# Notebook: a three-helix-and-more minibinder against a DUF6894 domain-containing protein from *Microvirga*

Target, DUF6894 domain-containing protein: MHEAEPALYYFNVRTESRVIEDPEGDMHPSLQAAREAALAKARAMIAEGEQTGEDRRSWRVEIMDRANQPVLTVAFSEVFDPGAPG

Starting binder: SLSEREIRELVREIKQHRSLRAGFREVVKEFGLSVEEQEEVFRRMRQIVPPEDLIFVEMYVGEQREKAQ

Modelled complex:
Amino acid sequence: MHEAEPALYYFNVRTESRVIEDPEGDMHPSLQAAREAALAKARAMIAEGEQTGEDRRSWRVEIMDRANQPVLTVAFSEVFDPGAPG
Amino acid sequence: SLSEREIRELVREIKQHRSLRAGFREVVKEFGLSVEEQEEVFRRMRQIVPPEDLIFVEMYVGEQREKAQ
């Protein structure tokens, strides 16, 4: 029996000039689920940047745990072109 | 679709909360906004709210869109 308890993750956004901290966070059942959520968020932000003409390719989502330790980083470039060069 | 006046009133109510994400989520639930209506409100907020303050609303709307698809 596995006790996979959800954990609170924060999705900070690192831009060219600053870090925008997530004040609420969100509960996810695993780090993989949090990674998928970060990819979805990055896709939305990339799409928004394309509409406004802002180049967000250098941005990243820094996933933090409740102890404020970084546990994973998702680069916006991954979402912008997820299949290459992978 | 929402009228310009309706969007303005929704944005005003959103801004009464402690954070724009919290207000946005509350308004979505209170008024039963569809994903399309959420996008309409978000687009209007983009015109009048600093981009930094919208990042977490962008995240929320993006998640809603993916759940609907």

Structures and effects alike were computed, not measured: each reported effect rests on how a structure prediction model judged the interface.

## Helix 2 beside the target's acidic loop

Introducing R25→N into the binder was predicted to keep its affinity for the target. R25 sat on the binder's helix 2, where its positive charge formed a salt bridge with the target's E24. N25 is shorter and uncharged, and it made only slight contact with E24. The lost charge pair apparently mattered little here, perhaps because the binder's R21 also paired with E24. With no predicted gain, the swap was not adopted, and R25 stayed in the working design.

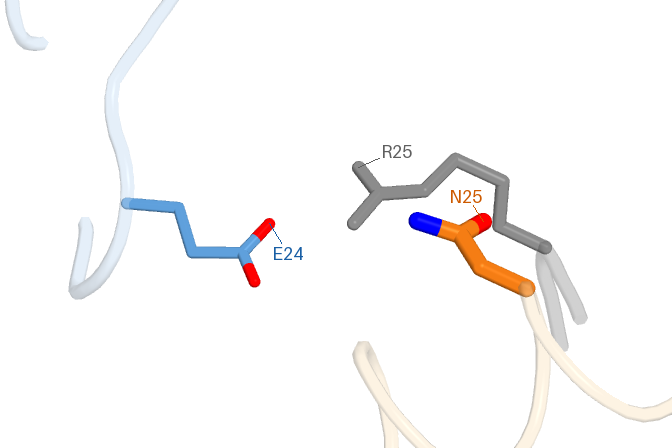
Close-up of R25→N, with the old side chain in gray, the new one in orange and the target's E24 in blue. These views use one predicted model apiece and draw its polar contacts as dashes; some don't hold up in repeat predictions, and the text doesn't count them.

## Helix 4, from the target's loop to its helix

Predicted interface for F56→N with E66→K, against the target: likely worse than that of the working design. Both positions are on the binder's helix 4. F56 had packed its aromatic ring against the target's I20, E21, D22 and P23, while E66 lay against A40 and formed a salt bridge with R43. The model did not settle on a dependable placement for the variant, so its new contacts can't be read. A likely reason is that N56 gave up a large nonpolar surface and K66 put a positive charge near R43, but the pair was tested together and the blame can't be divided. Neither swap was kept.

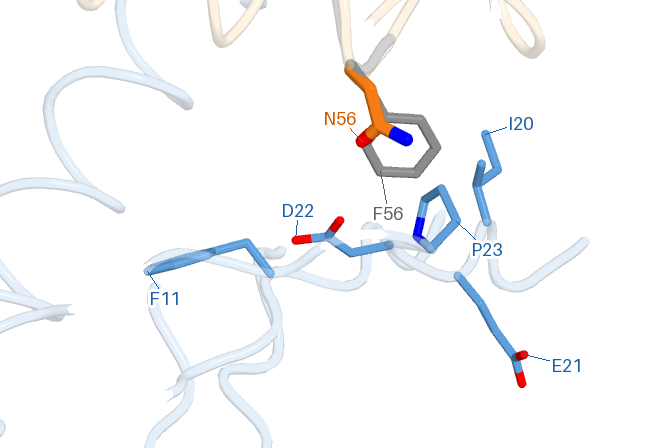
Close-up of F56→N, laid onto the earlier design's pose, with the target's F11, I20, E21, D22 and P23.

If I had to sum up E58→D in a word, it'd be worse, as a prediction. E58, also on helix 4, had packed on the target's M45 and E48 and formed a salt bridge with R56, although its negative charge was close to that of E48. Aspartate keeps the charge on a shorter side chain. The variant's placement was uncertain, so the loss can only be tentatively put down to reduced reach. E58 remained in the working design.

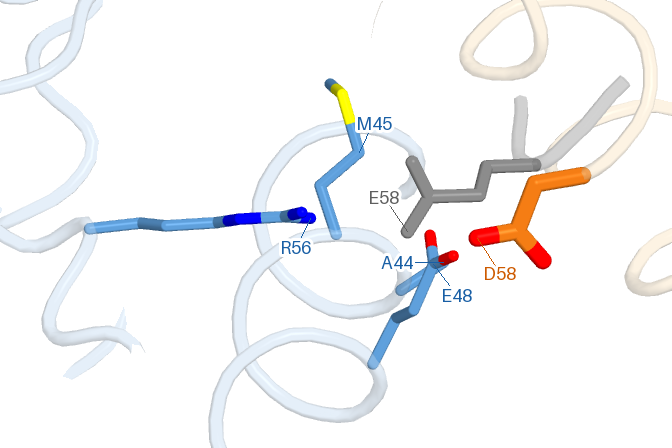
Close-up of E58→D, with the target's A44, M45, E48 and R56.

As for E58→D with E63→R, the binder was predicted to end up binding worse. The first swap was the one just described. E63, further along helix 4, had formed a salt bridge with the target's K41 while lying near the like charge of D26. R63 reversed that charge, which would be expected to repel K41. Again no reliable placement emerged, and because E58→D had already looked worse alone, the effect of E63→R was not isolated. The working design was unchanged.

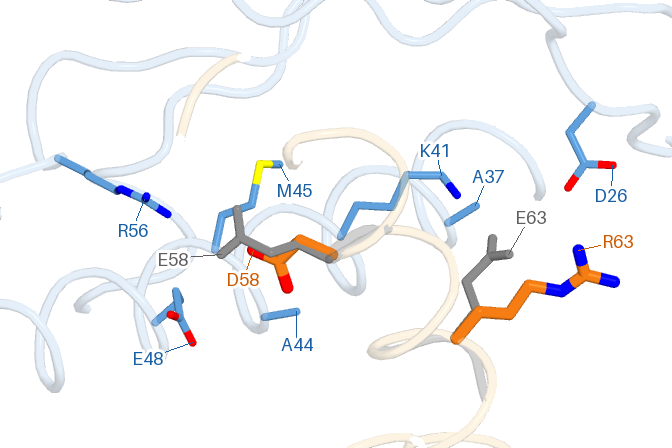
Close-up of E58→D with E63→R, laid onto the earlier design's pose, with the target's D26, A37, K41, A44, M45, E48 and R56.

## Helices 3 and 2, near the target's E48 and E24

Entry type: variant. Change: R46→D with E66→R. Verdict: predicted to be destabilizing for binding. R46, on the binder's helix 3, had packed on the target's E48 and T52 and formed a salt bridge with E48. E66 had its salt bridge with R43 and its packing on A40. Each swap reversed a charge that had faced its opposite, so repulsion at both places is a plausible reason. The model gave no trustworthy placement to confirm it, and the two effects can't be separated. Both original residues stayed.

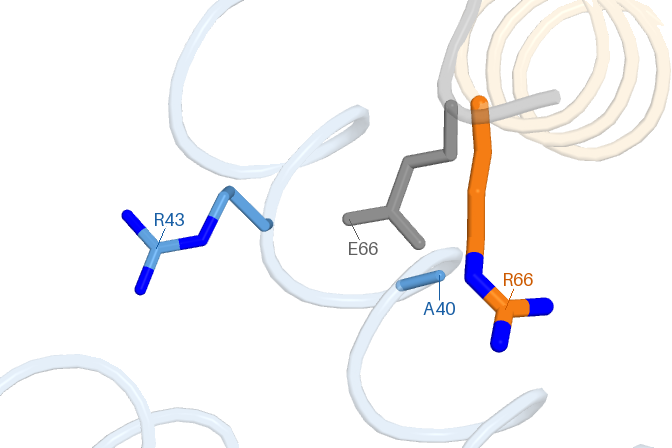
Close-up of E66→R, with the target's A40 and R43.

The A22→P variant probably binds less strongly, by the same kind of prediction. A22 sat on helix 2 and only grazed the target's E24, so little direct contact was at stake. Proline tends to disrupt a helix, and a disturbed helix 2 is the likeliest explanation, though the variant's position on the target was too uncertain to show it. A22 was retained.

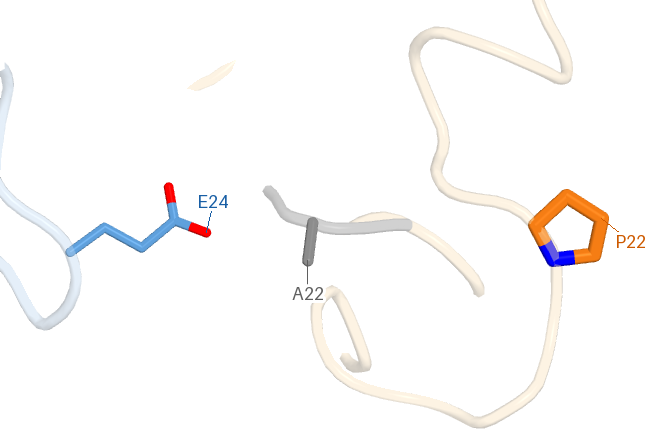
Close-up of A22→P, laid onto the earlier design's pose, with the target's E24.

## The target's R18, and binder positions away from the interface

Introducing E52→D into the binder was predicted to raise its affinity for the target. E52, on helix 4, had packed on the target's R18 and I20 and formed a salt bridge with R18. D52 kept all of this with a shorter side chain. Elsewhere, the binder's S19 gained a hydrogen bond to the target's E24. The contacts at position 52 itself don't explain the improvement, and whether the S19 bond contributed is unclear. D52 was carried forward into the working design.

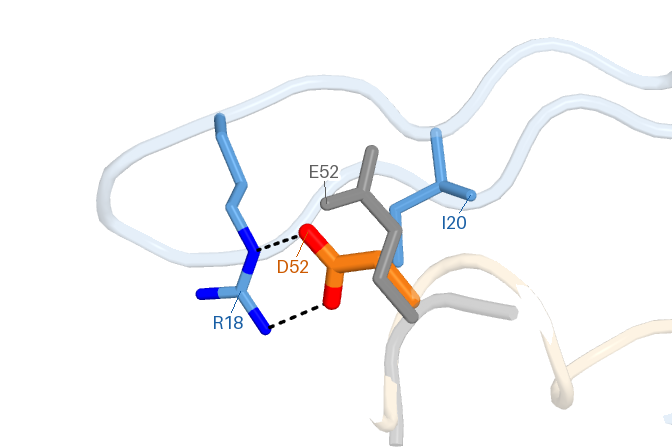
Close-up of E52→D, with the target's R18 and I20.

Predicted interface for E13→R with F31→Y, against the target: likely better than that of the working design. E13 was on helix 1 and F31 on helix 2, and neither had a steady contact with the target before or after the change. R13 reversed a charge, and Y31 added a hydroxyl to an aromatic ring. Nothing in the contacts accounts for the gain, nor can it be assigned to one swap. Both were carried forward together.

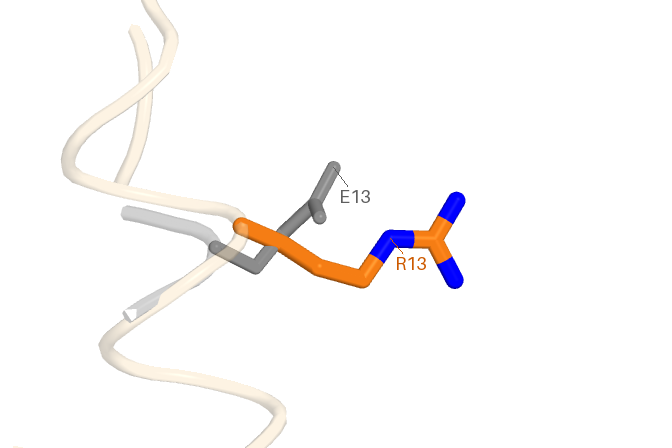
Close-up of E13→R, where no target residue is close enough to be drawn.

## From the target's E48 to its acidic loop

If I had to sum up F42→Y in a word, it'd be worse, again as a prediction. F42, on helix 3, had packed on the target's E48. Y42 kept that packing and added a hydrogen bond to E48, while the binder's R21 newly packed on E24. On contacts alone this looked like an improvement, so they don't explain the result. F42 was left in place.

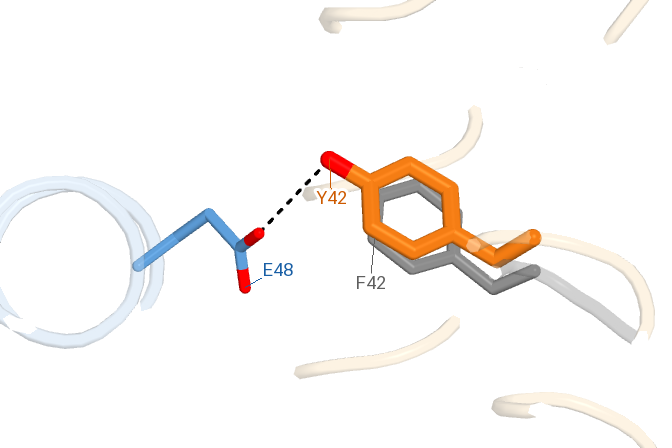
Close-up of F42→Y, with the target's E48.

As for E58→A, the binder was predicted to end up binding worse. E58 still had its packing on M45 and E48, its salt bridge with R56 and its awkward closeness to E48. A58 removed the like charge but also the salt bridge, and it packed only on E48. The binder's I55 picked up packing on M45. The small side chain probably filled too little of the site to make up for what was lost. E58 stayed.

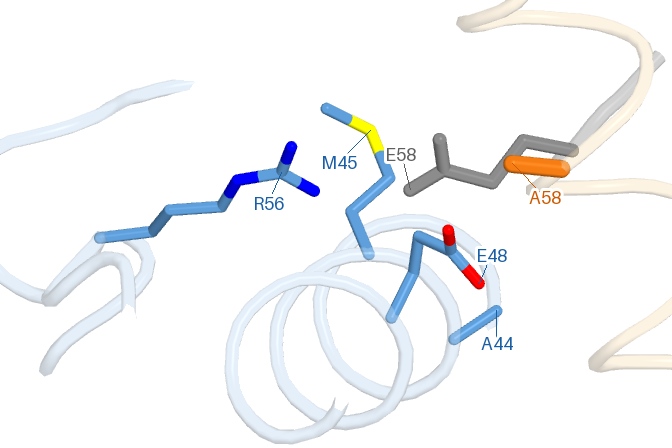
Close-up of E58→A, with the target's A44, M45, E48 and R56.

Entry type: variant. Change: R18→I, in the binder. Verdict: predicted to be destabilizing for binding. The binder's own R18, in the loop before helix 2, had formed a salt bridge with the target's E24. I18 is nonpolar and had no steady contact with the target. Losing a charge partner for E24 is the simplest explanation. The working design kept its R18.

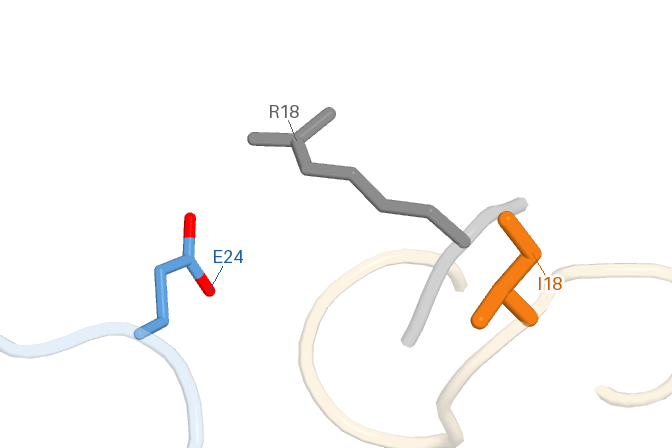
Close-up of the binder's R18→I, with the target's E24.

## The middle of helix 4

The F56→W variant probably binds far less strongly, according to the prediction. F56 had packed on the target's I20, E21, D22 and P23. W56 kept those neighbors and reached F11 and V13 as well, while R21 packed on E24 and I55 on M45. More contact did not bring a better prediction. The larger ring may have fitted at some cost that the contacts don't show. F56 was retained.

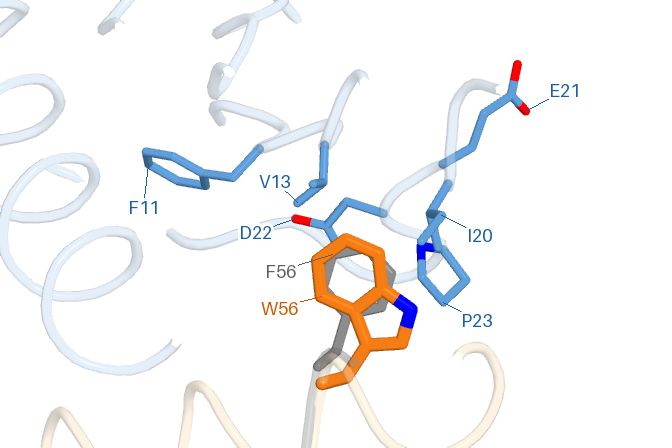
Close-up of F56→W, with the target's F11, V13, I20, E21, D22 and P23.

Introducing M59→F into the binder was predicted to lower its affinity for the target by a large margin. M59, on helix 4, had packed on the target's K41 and M45. Phenylalanine is also nonpolar, but its ring is bulkier and less flexible than methionine's chain, so a poor fit is possible. The variant had no dependable placement, and that remains a guess. M59 stayed in the working design.

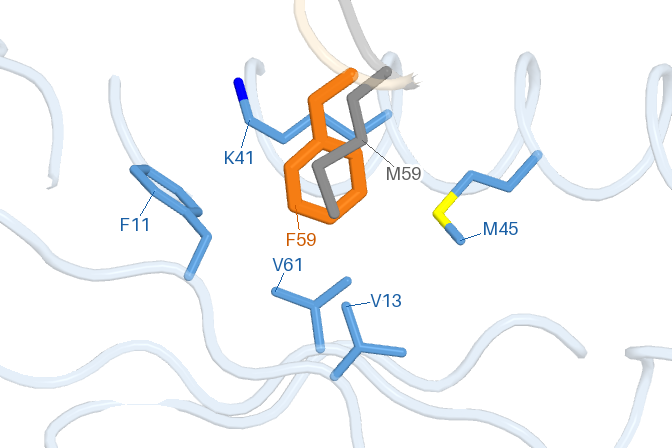
Close-up of M59→F, with the target's F11, V13, K41, M45 and V61.

Predicted interface for Q16→A with E58→L, against the target: likely better than that of the working design. Q16, on helix 1, had no steady contact with the target, and neither did A16. At position 58, leucine gave up the salt bridge with R56 but removed the negative charge near E48, and it packed on A44, M45 and E48. Nearby, R21 packed on E24, I55 on M45 and E66 on A40. A larger nonpolar side chain seems to suit this spot better than alanine did, though the share due to Q16→A is unknown. Both swaps were carried forward.

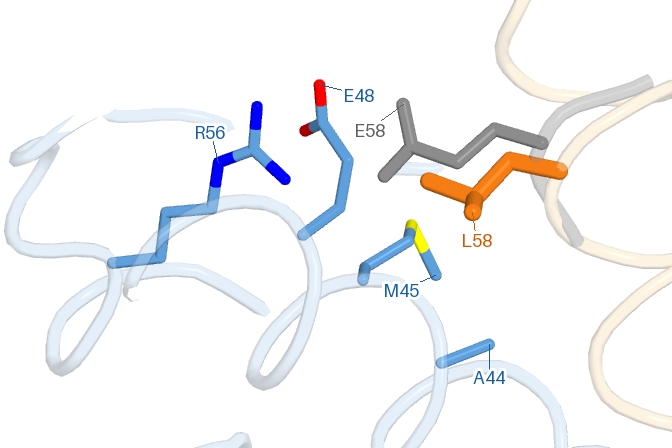
Close-up of E58→L, with the target's A44, M45, E48 and R56.

## The target's R18 and E48

If I had to sum up D52→W in a word, it'd be worse, as predicted by the model. D52 had packed on the target's R18 and I20 and paired its charge with R18. W52 spread over T15, R18, I20 and W59, but the salt bridge was gone. R25 gained one with D26, while F42 lost its packing on E48 and I55 its packing on M45. The lost charge pair and those lost contacts probably outweighed the added surface. D52 was kept.

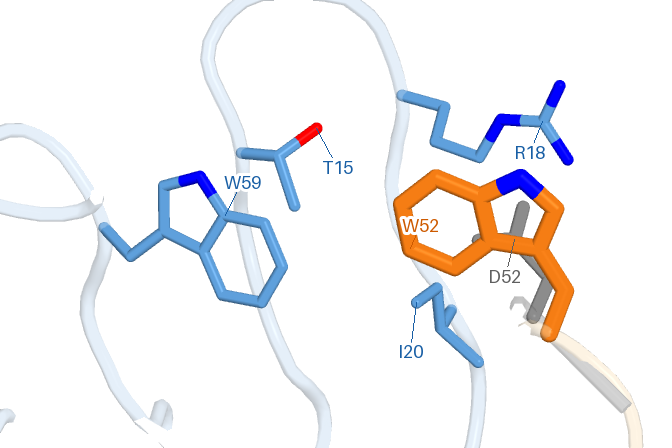
Close-up of D52→W, with the target's T15, R18, I20 and W59.

As for F42→Y, tried now in a working design that carried A16 and L58, the binder was predicted to end up binding better. F42 had packed on the target's E48, and Y42 again kept that packing and added a hydrogen bond to E48. The same swap with the same local contacts had looked worse before, so its effect seems to depend on the rest of the binder. The contacts don't reveal how. Y42 was carried forward.

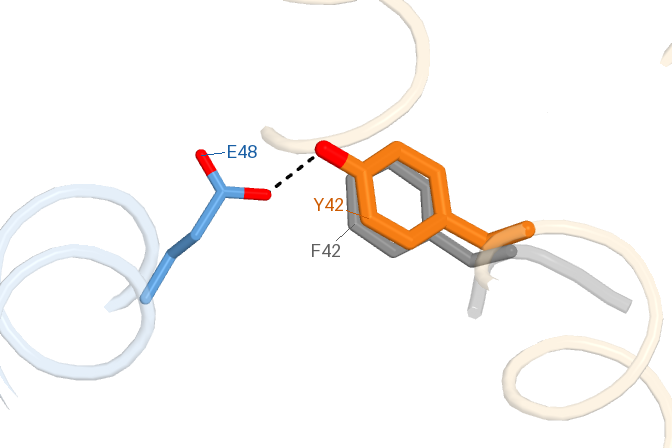
Close-up of F42→Y, with the target's E48.

This last variant was the overall best, predicted to bind far better than the starting binder. It carried E13→R, Q16→A, F31→Y, F42→Y, E52→D and E58→L.

Final binder: SLSEREIRELVRRIKAHRSLRAGFREVVKEYGLSVEEQEEVYRRMRQIVPPDDLIFVLMYVGEQREKAQ

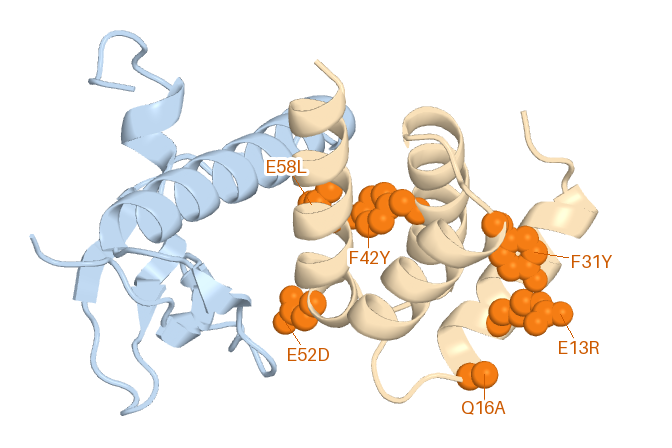
The whole final complex, with the target in pale blue, the binder in pale orange and the side chains that differ from the start as orange spheres.

## What this target wants from a binder

The predictions favor a helix 4 that matches the target's surface piece by piece. Position 52 should carry a short acid to pair with the target's R18; tryptophan there was predicted to be worse. Position 56 favors phenylalanine against I20, E21, D22 and P23, since tryptophan looked much worse and asparagine did poorly in a paired test. Position 58 appears to want a nonpolar side chain with some size, such as leucine, over A44, M45 and E48, although leucine was only tested alongside Q16→A. Position 59 favors methionine over phenylalanine.

Charges should oppose the target's. Acids at 63 and 66 face K41 and R43, and a base at 46 faces E48; reversing them went with worse predictions, but always in combination with another swap. The binder's R18 and R21 both pair with the acidic loop. Replacing R18 was predicted to hurt, while R21 was never tested. R25 looked dispensable.

Tyrosine at 42 is favored only in the later background. Proline in the middle of helix 2 is best avoided, and added contact alone should not be taken as a sign of stronger binding.